# An antibody Fv against dynein light chain

The target was dynein light chain from Plagiorchiida, possibly a single domain of the protein.

Target sequence: MPAPVLQKTDMSQDLTKEATKRIQELMDQLKDPQRVGLQLKQEFDKVHGRAWHCVVGRDFHSFISYEKGTFLDVACGDYNFILFKSGSA

Starting Fv, numbered sequentially along each chain: VH: QVQLQESGPGLVKPSETLSVTCTVSGGSINSIDYYWGWIRQPPGKGLEWIGSIVVGVIEYYNPSLKSRVTISVDTSKNQFSLKLSSVTAADTAVYYCARLDLGLISRDIPPSRESLYHWGQGTLVTVSS VL: DIQMTQSPSTLSASVGDSVTITCRASQSISSRLAWYQQKPGKAPKLLIYKASTLDSGVPSRFSGSGSGTEFTLTISSLQPDDFATYYCQQLYTGLWTFGQGTKLEIK

Computed backbone of the complex, before any changes:
């Protein structure tokens, strides 16, 4: 699978590295972006607290309200992964 | 205004290691908003991308050079460096460092009033006996 | 690895002409392509990114188009300052390959 390409983030360097590396690993293992997005969200909920969201697609724009320091936009080939934590309601 | 300046050895003997350093002023290298890259151009020839990094996150290398190339970062000096091992005459080139804003590639970042790509002036490194 | 092929390699034109330079990718790169201008002895200058968006300060006589595998740079009403070498670069994979260049010469 192609290496991930960072497009936008407000995460720390350490969290960005963790998420980017995990997307690459899951894409290499599962090869199915839908399954990768689901598993990435589930793992982040367990490790970093709820509630995380992952949007996966080829060609879209997004405008999302998110908790400060939790937004990531990474491309892997034609697929773009948006990962973020929702703010409290 | 960010400025990039290469400094290099001028002359390197075959089989040795070529080393070039990019000094950055007017902005911090320790940021995830930018790619920091190395490009070279043999005299009279085209541009060749060597590699780039997002500091503390990920590194990308030209596959044809990957076995001989290292990019390193010294955040305390605000510098990043290129090392190319086992050089030959084919490695004679002008070496450029560059900063690339994420806006260059991101689909959701709106156009900026500043240029998204900043180059150093280049430094010639000659590989010769 | 994605290969970028420019055509023509050399192009002769007169001031006031309009010219088109083509860049082809060996596989789809969506719209993740940049165009650069380089004059002798100088670092390249970014003209266009994301296939069609002009960088800050670039004259509107430069335009880009295309997506997928075929891209064009068009320079309308050539000025003396436009005679230079032009490069495309793919920014799709992080392995940012340049085309071989197109030299635009005065006729």
């Amino acid at each position: 699978m192609p290496a991930p390409v960072l497009q936008k983030t407000d995460m720390s360097q350490d969290l960005t590295k963790e998420a980017t590396k995990r997307i690459q690993e899951l894409m290499d293992q599962l090869k199915d972006p839908q399954r990768v997005g689901l598993q990435l969200k589930q793992e982040f909920d367990k490790v970093h607290g709820r509630a995380w969201h992952c949007v996966v697609g080829r060609d879209f724009h997004s405008f999302i309200s998110y908790e400060k320091g939790t937004f990531l936009d990474v491309a892997c080939g034609d697929y773009n992964f948006i990962l973020f934590k929702s703010g409290s309601a | 205004q960010v400025q990039l300046q290469e400094s290099g050895p001028g002359l390197v003997k075959p089989s040795e290691t070529l080393s070039v350093t990019c000094t950055v002023s007017g902005g911090s290298i320790n940021s995830i908003d930018y790619y920091w890259g190395w490009i070279r151009q043999p005299p009279g020839k085209g541009l060749e991308w060597i590699g780039s990094i997002v500091v503390g996150v990920i590194e990308y290398y030209n596959p044809s050079l990957k076995s001989r190339v290292t990019i390193s970062v010294d955040t305390s000096k605000n510098q990043f460096s290129l090392k190319l091992s086992s050089v030959t005459a084919a490695d004679t080139a002008v070496y450029y460092c560059a900063r690339l804003d994420l806006g260059l590639i991101s689909r959701d970042i709106p156009p900026s009033r500043e240029s998204l790509y900043h180059w150093g002036q280049g430094t010639l490194v000659t590989v010769s006996s | 690895d994605i290969q970028m092929t420019q055509s023509p390699s050399t192009l002769s034109a007169s001031v006031g002409d309009s010219v088109t330079i083509t860049c082809r990718a060996s596989q789809s790169i969506s719209s993740r392509l940049a165009w650069y201008q380089q004059k002798p002895g100088k670092a390249p200058k970014l003209l266009i990114y994301k296939a069609s968006t002009l960088d800050s300060g670039v004259p509107s006589r430069f335009s880009g188009s295309g997506s997928g595998t075929e891209f064009t740079l068009t320079i309308s009403s050539l000025q003396p300052d436009d005679f230079a070498t032009y490069y495309c670069q793919q920014l799709y994979t992080g392995l940012w390959t340049f085309g071989q260049g197109t030299k635009l010469e005065i006729k």

All structures and binding effects described here were computed, not measured.

## CDR-H3 and the target's N-terminal strand

Round 1 combined VH Arg107→Pro with VL Thr93→Ser and ranked worse than the starting baseline. Arg107 had hydrogen-bonded to target Gln7, Asn80 and the Phe60 backbone, and formed a salt bridge with Asp73. Proline, which has no hydrogen-bond donor, merely rested against Gln7. Both VL residues only grazed the target, so the arginine was the likelier loss.

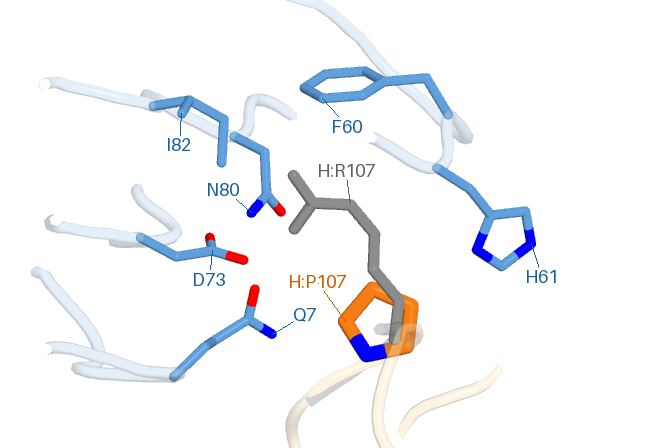
VH Arg107→Pro near target Gln7, Phe60, Asp73 and Asn80, with the old side chain gray, the new one orange and target residues blue. Only one of the repeated predictions is pictured each time, with dashes for its possible hydrogen bonds; some don't hold up in repeat predictions, and the text doesn't count them.

In round 2, VH Asp33→Lys with VH Ile105→Leu was predicted to improve binding, and both entered the baseline. Lys33, in CDR-H1, made no lasting contact. Leu105 kept isoleucine's contact with target Val5 and added a backbone hydrogen bond to Gln7. VH Asp108 exchanged a hydrogen bond to target His61 and an unfavorable approach to Asp73 for a salt bridge with Lys8. A better-seated loop may explain the gain, though neither replacement was tested alone.

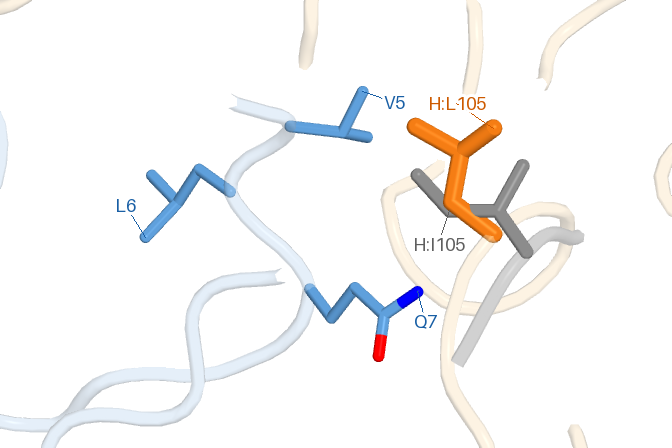
VH Ile105→Leu beside target Val5, Leu6 and Gln7.

VH Ser106→Arg, in round 3, gave a poorer predicted binder. Serine had only brushed target Gln7 and Lys8. Arginine lay against both but brought its positive charge close to the lysine's, and repulsion probably outweighed the added contact.

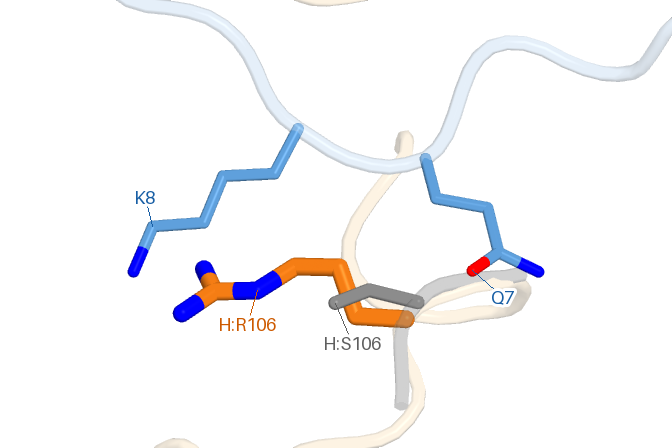
VH Ser106→Arg beside target Gln7 and Lys8.

## Around the target helix and its neighboring strands

Round 4 paired VH Ile32→Leu with VH Ile58→Leu, ranked better and became the baseline. Leu32, in CDR-H1, met target Thr9 and Gln13 as isoleucine had. Leu58, in CDR-H2, settled against Thr20, which isoleucine had scarcely reached. Moving the side-chain branch away from the backbone may have eased the fit, even though VH Asn30 lost its hydrogen bond to target Gln13.

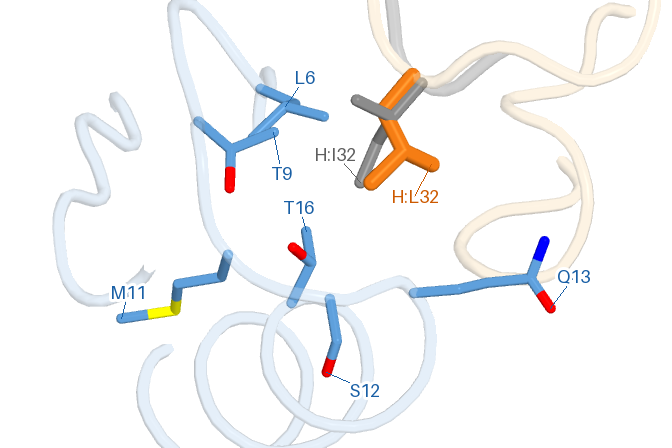
VH Ile32→Leu near target Thr9, Met11 and Gln13.

In round 5, VH Arg107→Pro with VL Trp96→Phe ranked far worse. Proline gave up arginine's hydrogen bonds to target Asn80 and the Phe60 backbone, and VL Thr93 lost contact with target Pro2. Neither aromatic residue at VL 96 touched the target consistently, so any effect there was probably indirect.

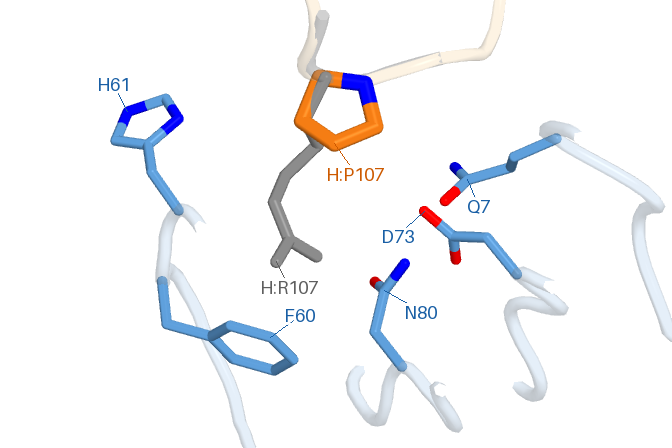
VH Arg107→Pro near target Gln7, Phe60, His61 and Asn80.

The round 6 replacements, VH Tyr35→Gln and VH Gly56→Ser, were predicted to impair binding. Tyr35 had hydrogen-bonded to the backbone of target Leu6, whereas the shorter glutamine found no stable partner. Ser56 gained contact with target Gln13 and VH Asn30 recovered its bond there, but contacts with Pro2, Pro4 and Val5 disappeared. Gains at the helix apparently did not offset losses along the N-terminal segment.

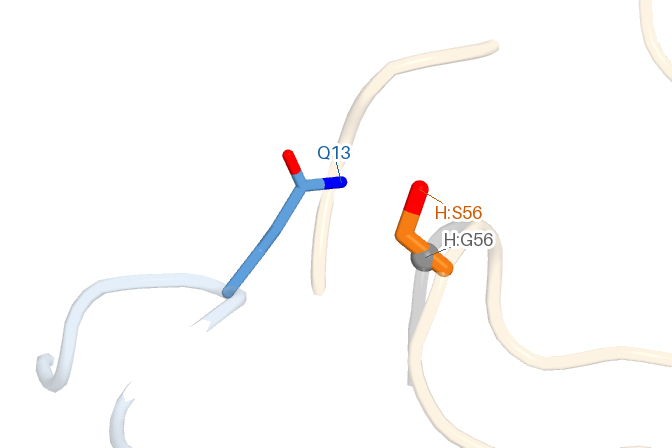
VH Gly56→Ser beside target Gln13.

## The light chain and CDR-H3 at the target's loops

Round 7 introduced VH Gly56→Ile and VL Tyr92→Thr, giving a much poorer predicted binder. Tyr92, in CDR-L3, had covered target Gly77 and Asp78 and hydrogen-bonded to the side chain and backbone of Asp78. Threonine, presumably too short, kept none of this. Ile56 reached target Gln13, but neighboring VH Val55 lost its backbone hydrogen bond to that residue. Either replacement could have been costly.

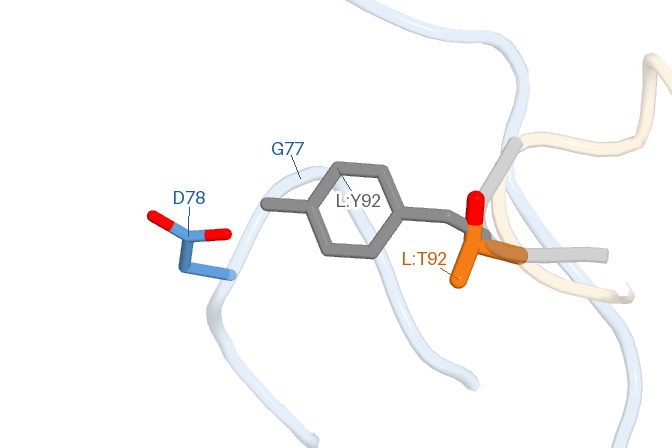
VL Tyr92→Thr beside target Gly77 and Asp78.

Tested alone in round 8, VH Arg107→Pro ranked worse. The hydrogen bonds to target Phe60 and Asn80 vanished, as did the round 2 links from VH Leu105 to Gln7 and from VH Asp108 to Lys8. Asp108 again lay near the like-charged target Asp73. Proline thus seemed both to remove an anchor and to disturb the loop. The larger drop in round 5 suggested that replacing VL Trp96 had carried its own cost.

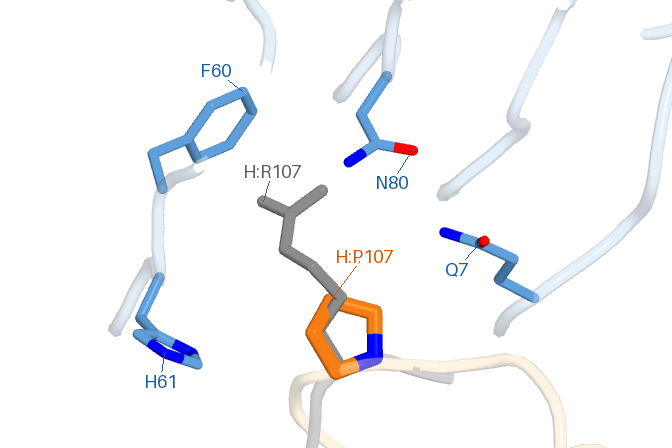
VH Arg107→Pro near target Gln7, Phe60, His61 and Asn80.

Round 9 tried VH Ser106→Arg on the current baseline, and it was again predicted to impair binding. Where serine had skimmed target Gln7, arginine pressed against Gln7 and Lys8, placing like charges together. The salt bridge from VH Asp108 to Lys8 was also lost, strengthening the case against positive charge here.

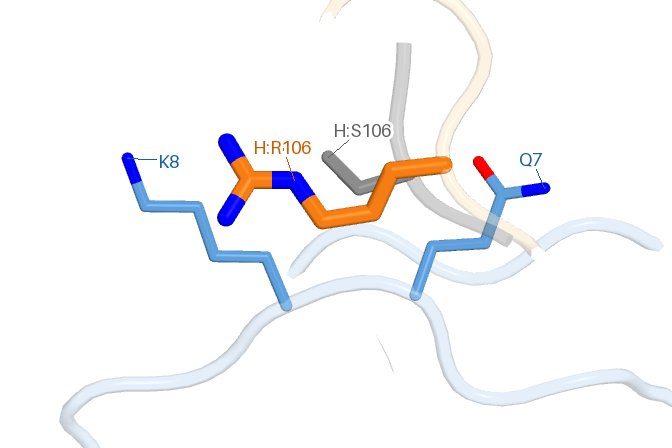
VH Ser106→Arg next to target Gln7 and Lys8.

## The target's N-terminal segment and helix face

With VH Gly56→Tyr and VL Thr93→Tyr, round 10 ranked far worse. Tyr56 leaned on target Gln13, and Tyr93 retained threonine's contact with Pro2. However, the Leu105 backbone bond and Asp108 salt bridge in VH were lost, along with a hydrogen bond from VL Arg32 to the target Gly77 backbone. The bulky rings may have shifted the Fv on its site.

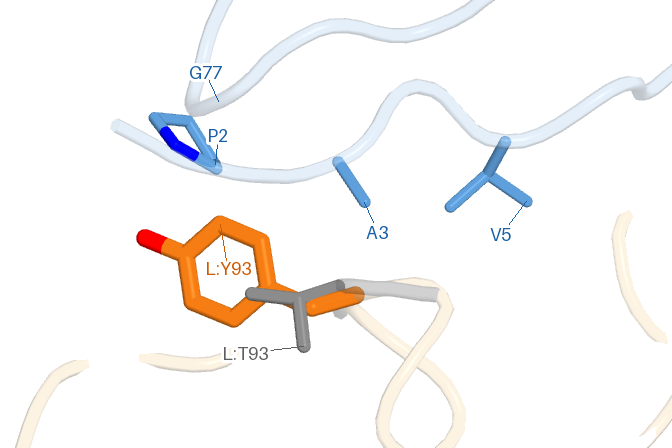
VL Thr93→Tyr near target Pro2, Ala3 and Val5.

Round 11, VH Gly56→Tyr with VH Tyr60→His, yielded a poorer predicted binder. Histidine preserved Tyr60's hydrogen bond to the target Pro4 backbone, but its smaller ring no longer covered Ala3 and Pro4. VL Gly94 also lost its backbone bond to target Ala3. Tyr56 again touched Gln13. Every design that replaced Gly56 had ranked worse, hinting that CDR-H2 needed glycine's flexibility, although none isolated that position.

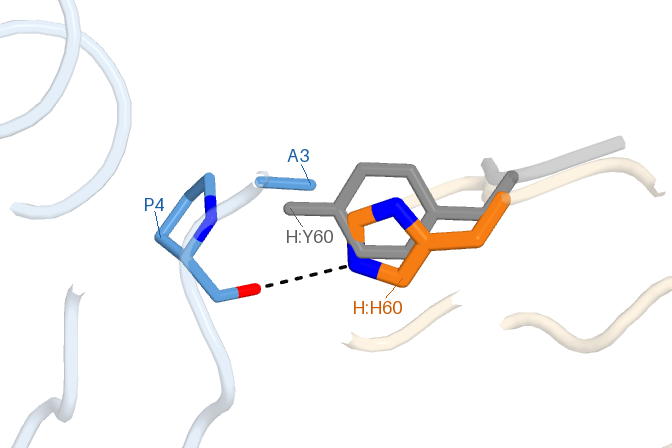
VH Tyr60→His beside target Ala3 and Pro4.

Combining VH Leu105→Met and VL Thr93→Gln in round 12 was predicted to impair binding. The new side chains still met target Val5 and Pro2, respectively, but the backbone hydrogen bonds from VH 105 to Gln7 and from VL Gly94 to Ala3 were gone. Longer, more flexible residues may have held the backbones less well in register.

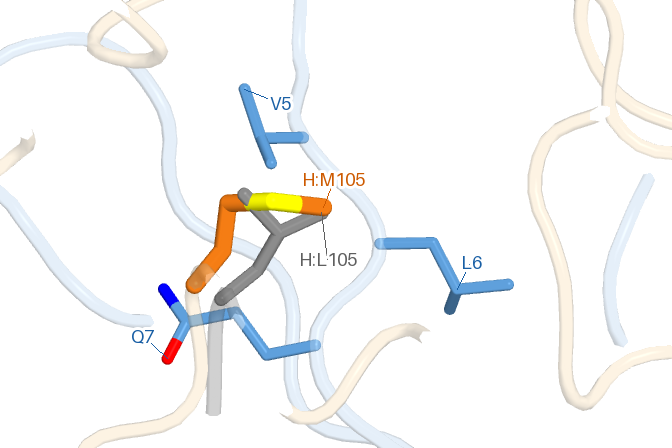
VH Leu105→Met beside target Val5, Leu6 and Gln7.

In round 13, VH Leu58→Met with VH Asp108→Phe ranked worse. Methionine touched target Thr20 much as leucine had. Phenylalanine could lie along target Lys8 but could not replace aspartate's salt bridge, a plausible source of the decline. Contacts with target Pro2, Pro4 and Val5 lapsed too.

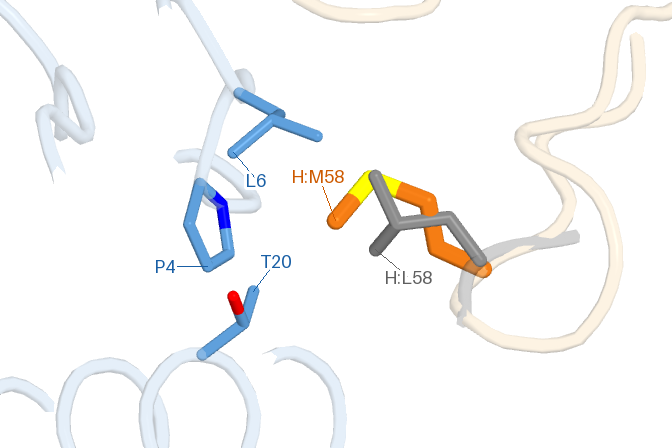
VH Leu58→Met near target Pro4, Leu6 and Thr20.

VH Tyr35→Asn and VL Thr93→Arg made round 14 a poorer predicted binder. Like glutamine earlier, asparagine failed to keep the hydrogen bond to the target Leu6 backbone, suggesting that tyrosine's reach mattered. Arg93 simply maintained the contact with target Pro2, while VH Leu105 lost both its hold on Val5 and its backbone bond to Gln7.

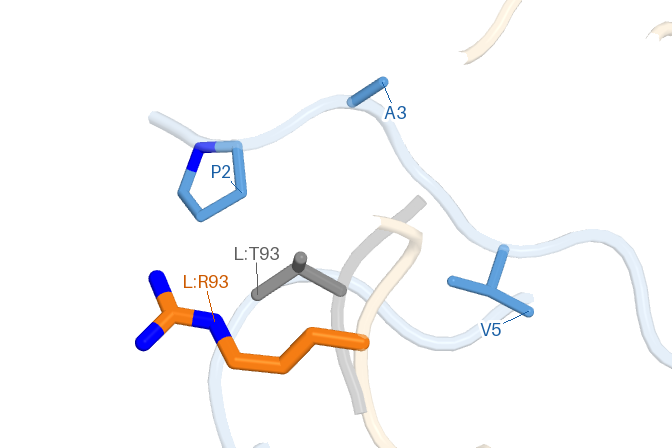
VL Thr93→Arg near target Pro2, Ala3 and Val5.

Round 15, VH Leu32→Ser with VH Val57→Trp, was predicted to impair binding severely. Serine lost leucine's contact with target Gln13 and hardly reached Thr9. Valine had sat against Gln13, Thr16 and Lys17 of the helix, whereas tryptophan left Lys17 and spread toward Thr9 and Ser12. The VH Asp108 salt bridge also broke. Bulk at one position apparently could not make up for its removal at the other.

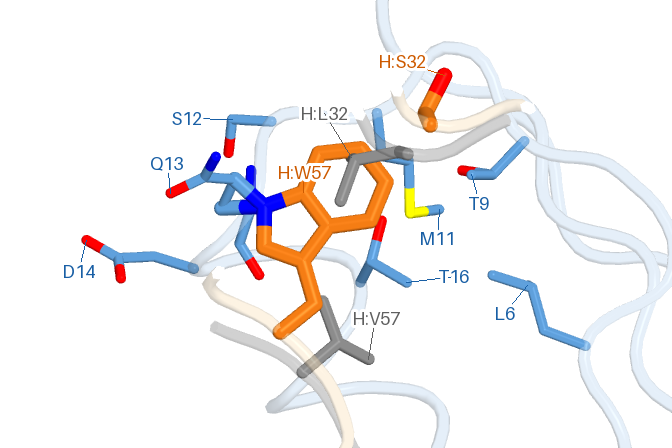
VH Val57→Trp and VH Leu32→Ser near target Thr9, Ser12, Gln13 and Thr16.

The design with VH Tyr60→Arg and VH Leu102→Arg ranked far worse in round 16. Arg60 kept the hydrogen bond to the target Pro4 backbone but no longer lay against that residue. Arg102, in CDR-H3, met target Leu6 and Gln7 as leucine had, probably at the cost of burying charge against a hydrophobic side chain. Links to target Ala3, Lys8 and the Phe60 backbone were lost elsewhere.

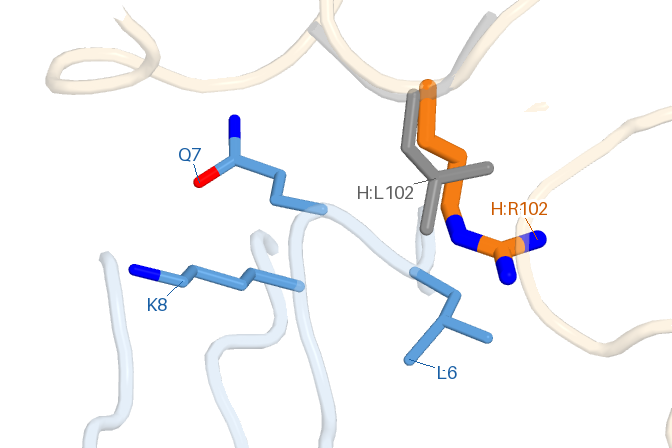
VH Leu102→Arg beside target Leu6, Gln7 and Lys8.

In round 17, VL Thr93→Ser alone gave a better predicted binder and was carried into the baseline. Serine retained the contact with target Pro2 and added a hydrogen bond to the Ala3 backbone, while VL Tyr92 gained contact with Pro2 and VL Trp96 with Val5. Removing a methyl group probably let CDR-L3 sit closer, consistent with the poorer designs carrying larger residues here. In round 1, the accompanying proline may have masked this benefit.

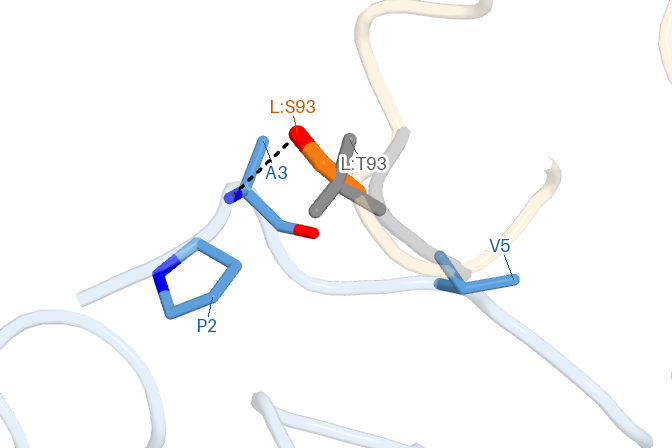
VL Thr93→Ser near target Pro2, Ala3 and Val5.

Round 18 combined VH Val55→Tyr with VH Tyr60→Phe and was a much poorer predicted binder. Tyr55 lay against target Gln13 but lacked valine's backbone hydrogen bond to it. Phenylalanine still covered target Ala3 and Pro4 but, having no hydroxyl, lost the bond to the Pro4 backbone. VL Ser93 also left target Pro2. Nonpolar contact seemed a poor substitute for these hydrogen bonds, though the two replacements could not be separated.

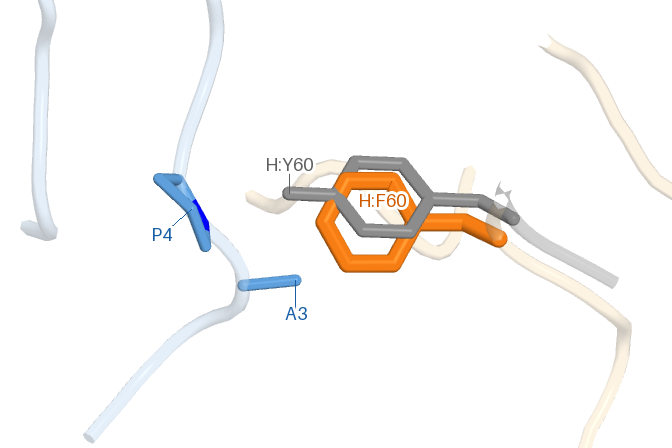
VH Tyr60→Phe beside target Ala3 and Pro4.

## The whole interface

The best design was that of round 17, carrying VH Ile32→Leu, Asp33→Lys, Ile58→Leu and Ile105→Leu together with VL Thr93→Ser. It ranked far better than the start, and its interface was predicted with confidence.

Final Fv: VH: QVQLQESGPGLVKPSETLSVTCTVSGGSINSLKYYWGWIRQPPGKGLEWIGSIVVGVLEYYNPSLKSRVTISVDTSKNQFSLKLSSVTAADTAVYYCARLDLGLLSRDIPPSRESLYHWGQGTLVTVSS VL: DIQMTQSPSTLSASVGDSVTITCRASQSISSRLAWYQQKPGKAPKLLIYKASTLDSGVPSRFSGSGSGTEFTLTISSLQPDDFATYYCQQLYSGLWTFGQGTKLEIK

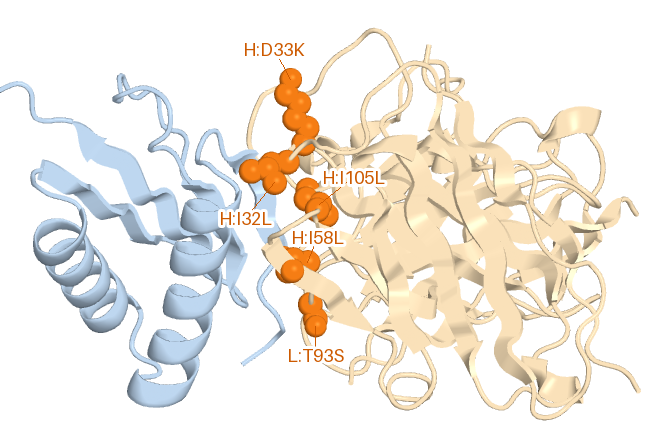
The whole final complex, with the target pale blue, the binder pale orange and side chains that differ from the start as orange spheres.

The predictions favored a binder that followed the target from Pro2 to Lys8 with backbone hydrogen bonds and close nonpolar contact. That meant a small hydroxyl residue at VL 93, leucines at VH 102 and 105, and tyrosines at VH 35 and 60. At VH 60, neither a ring nor a hydrogen-bond donor alone reproduced tyrosine's contacts.

Around this segment, they favored VH Arg107 against target Phe60, Asp73 and Asn80, acidic VH Asp108 opposite Lys8, and VL Tyr92 over Gly77 and Asp78, with VL Trp96 retained. Near the helix, they preferred moderate aliphatic residues at VH 32, 55, 57 and 58, and glycine at VH 56.

The clearest features to avoid, each tested alone, were proline at VH 107 and arginine at VH 106, beside target Lys8. Paired replacements argued more tentatively against charge at VH 102, large residues at VH 55 to 57 or VL 93, and shortening the interface tyrosines. Added bulk often made new contacts, yet predicted binding fell when hydrogen bonds or charge pairing were lost in exchange.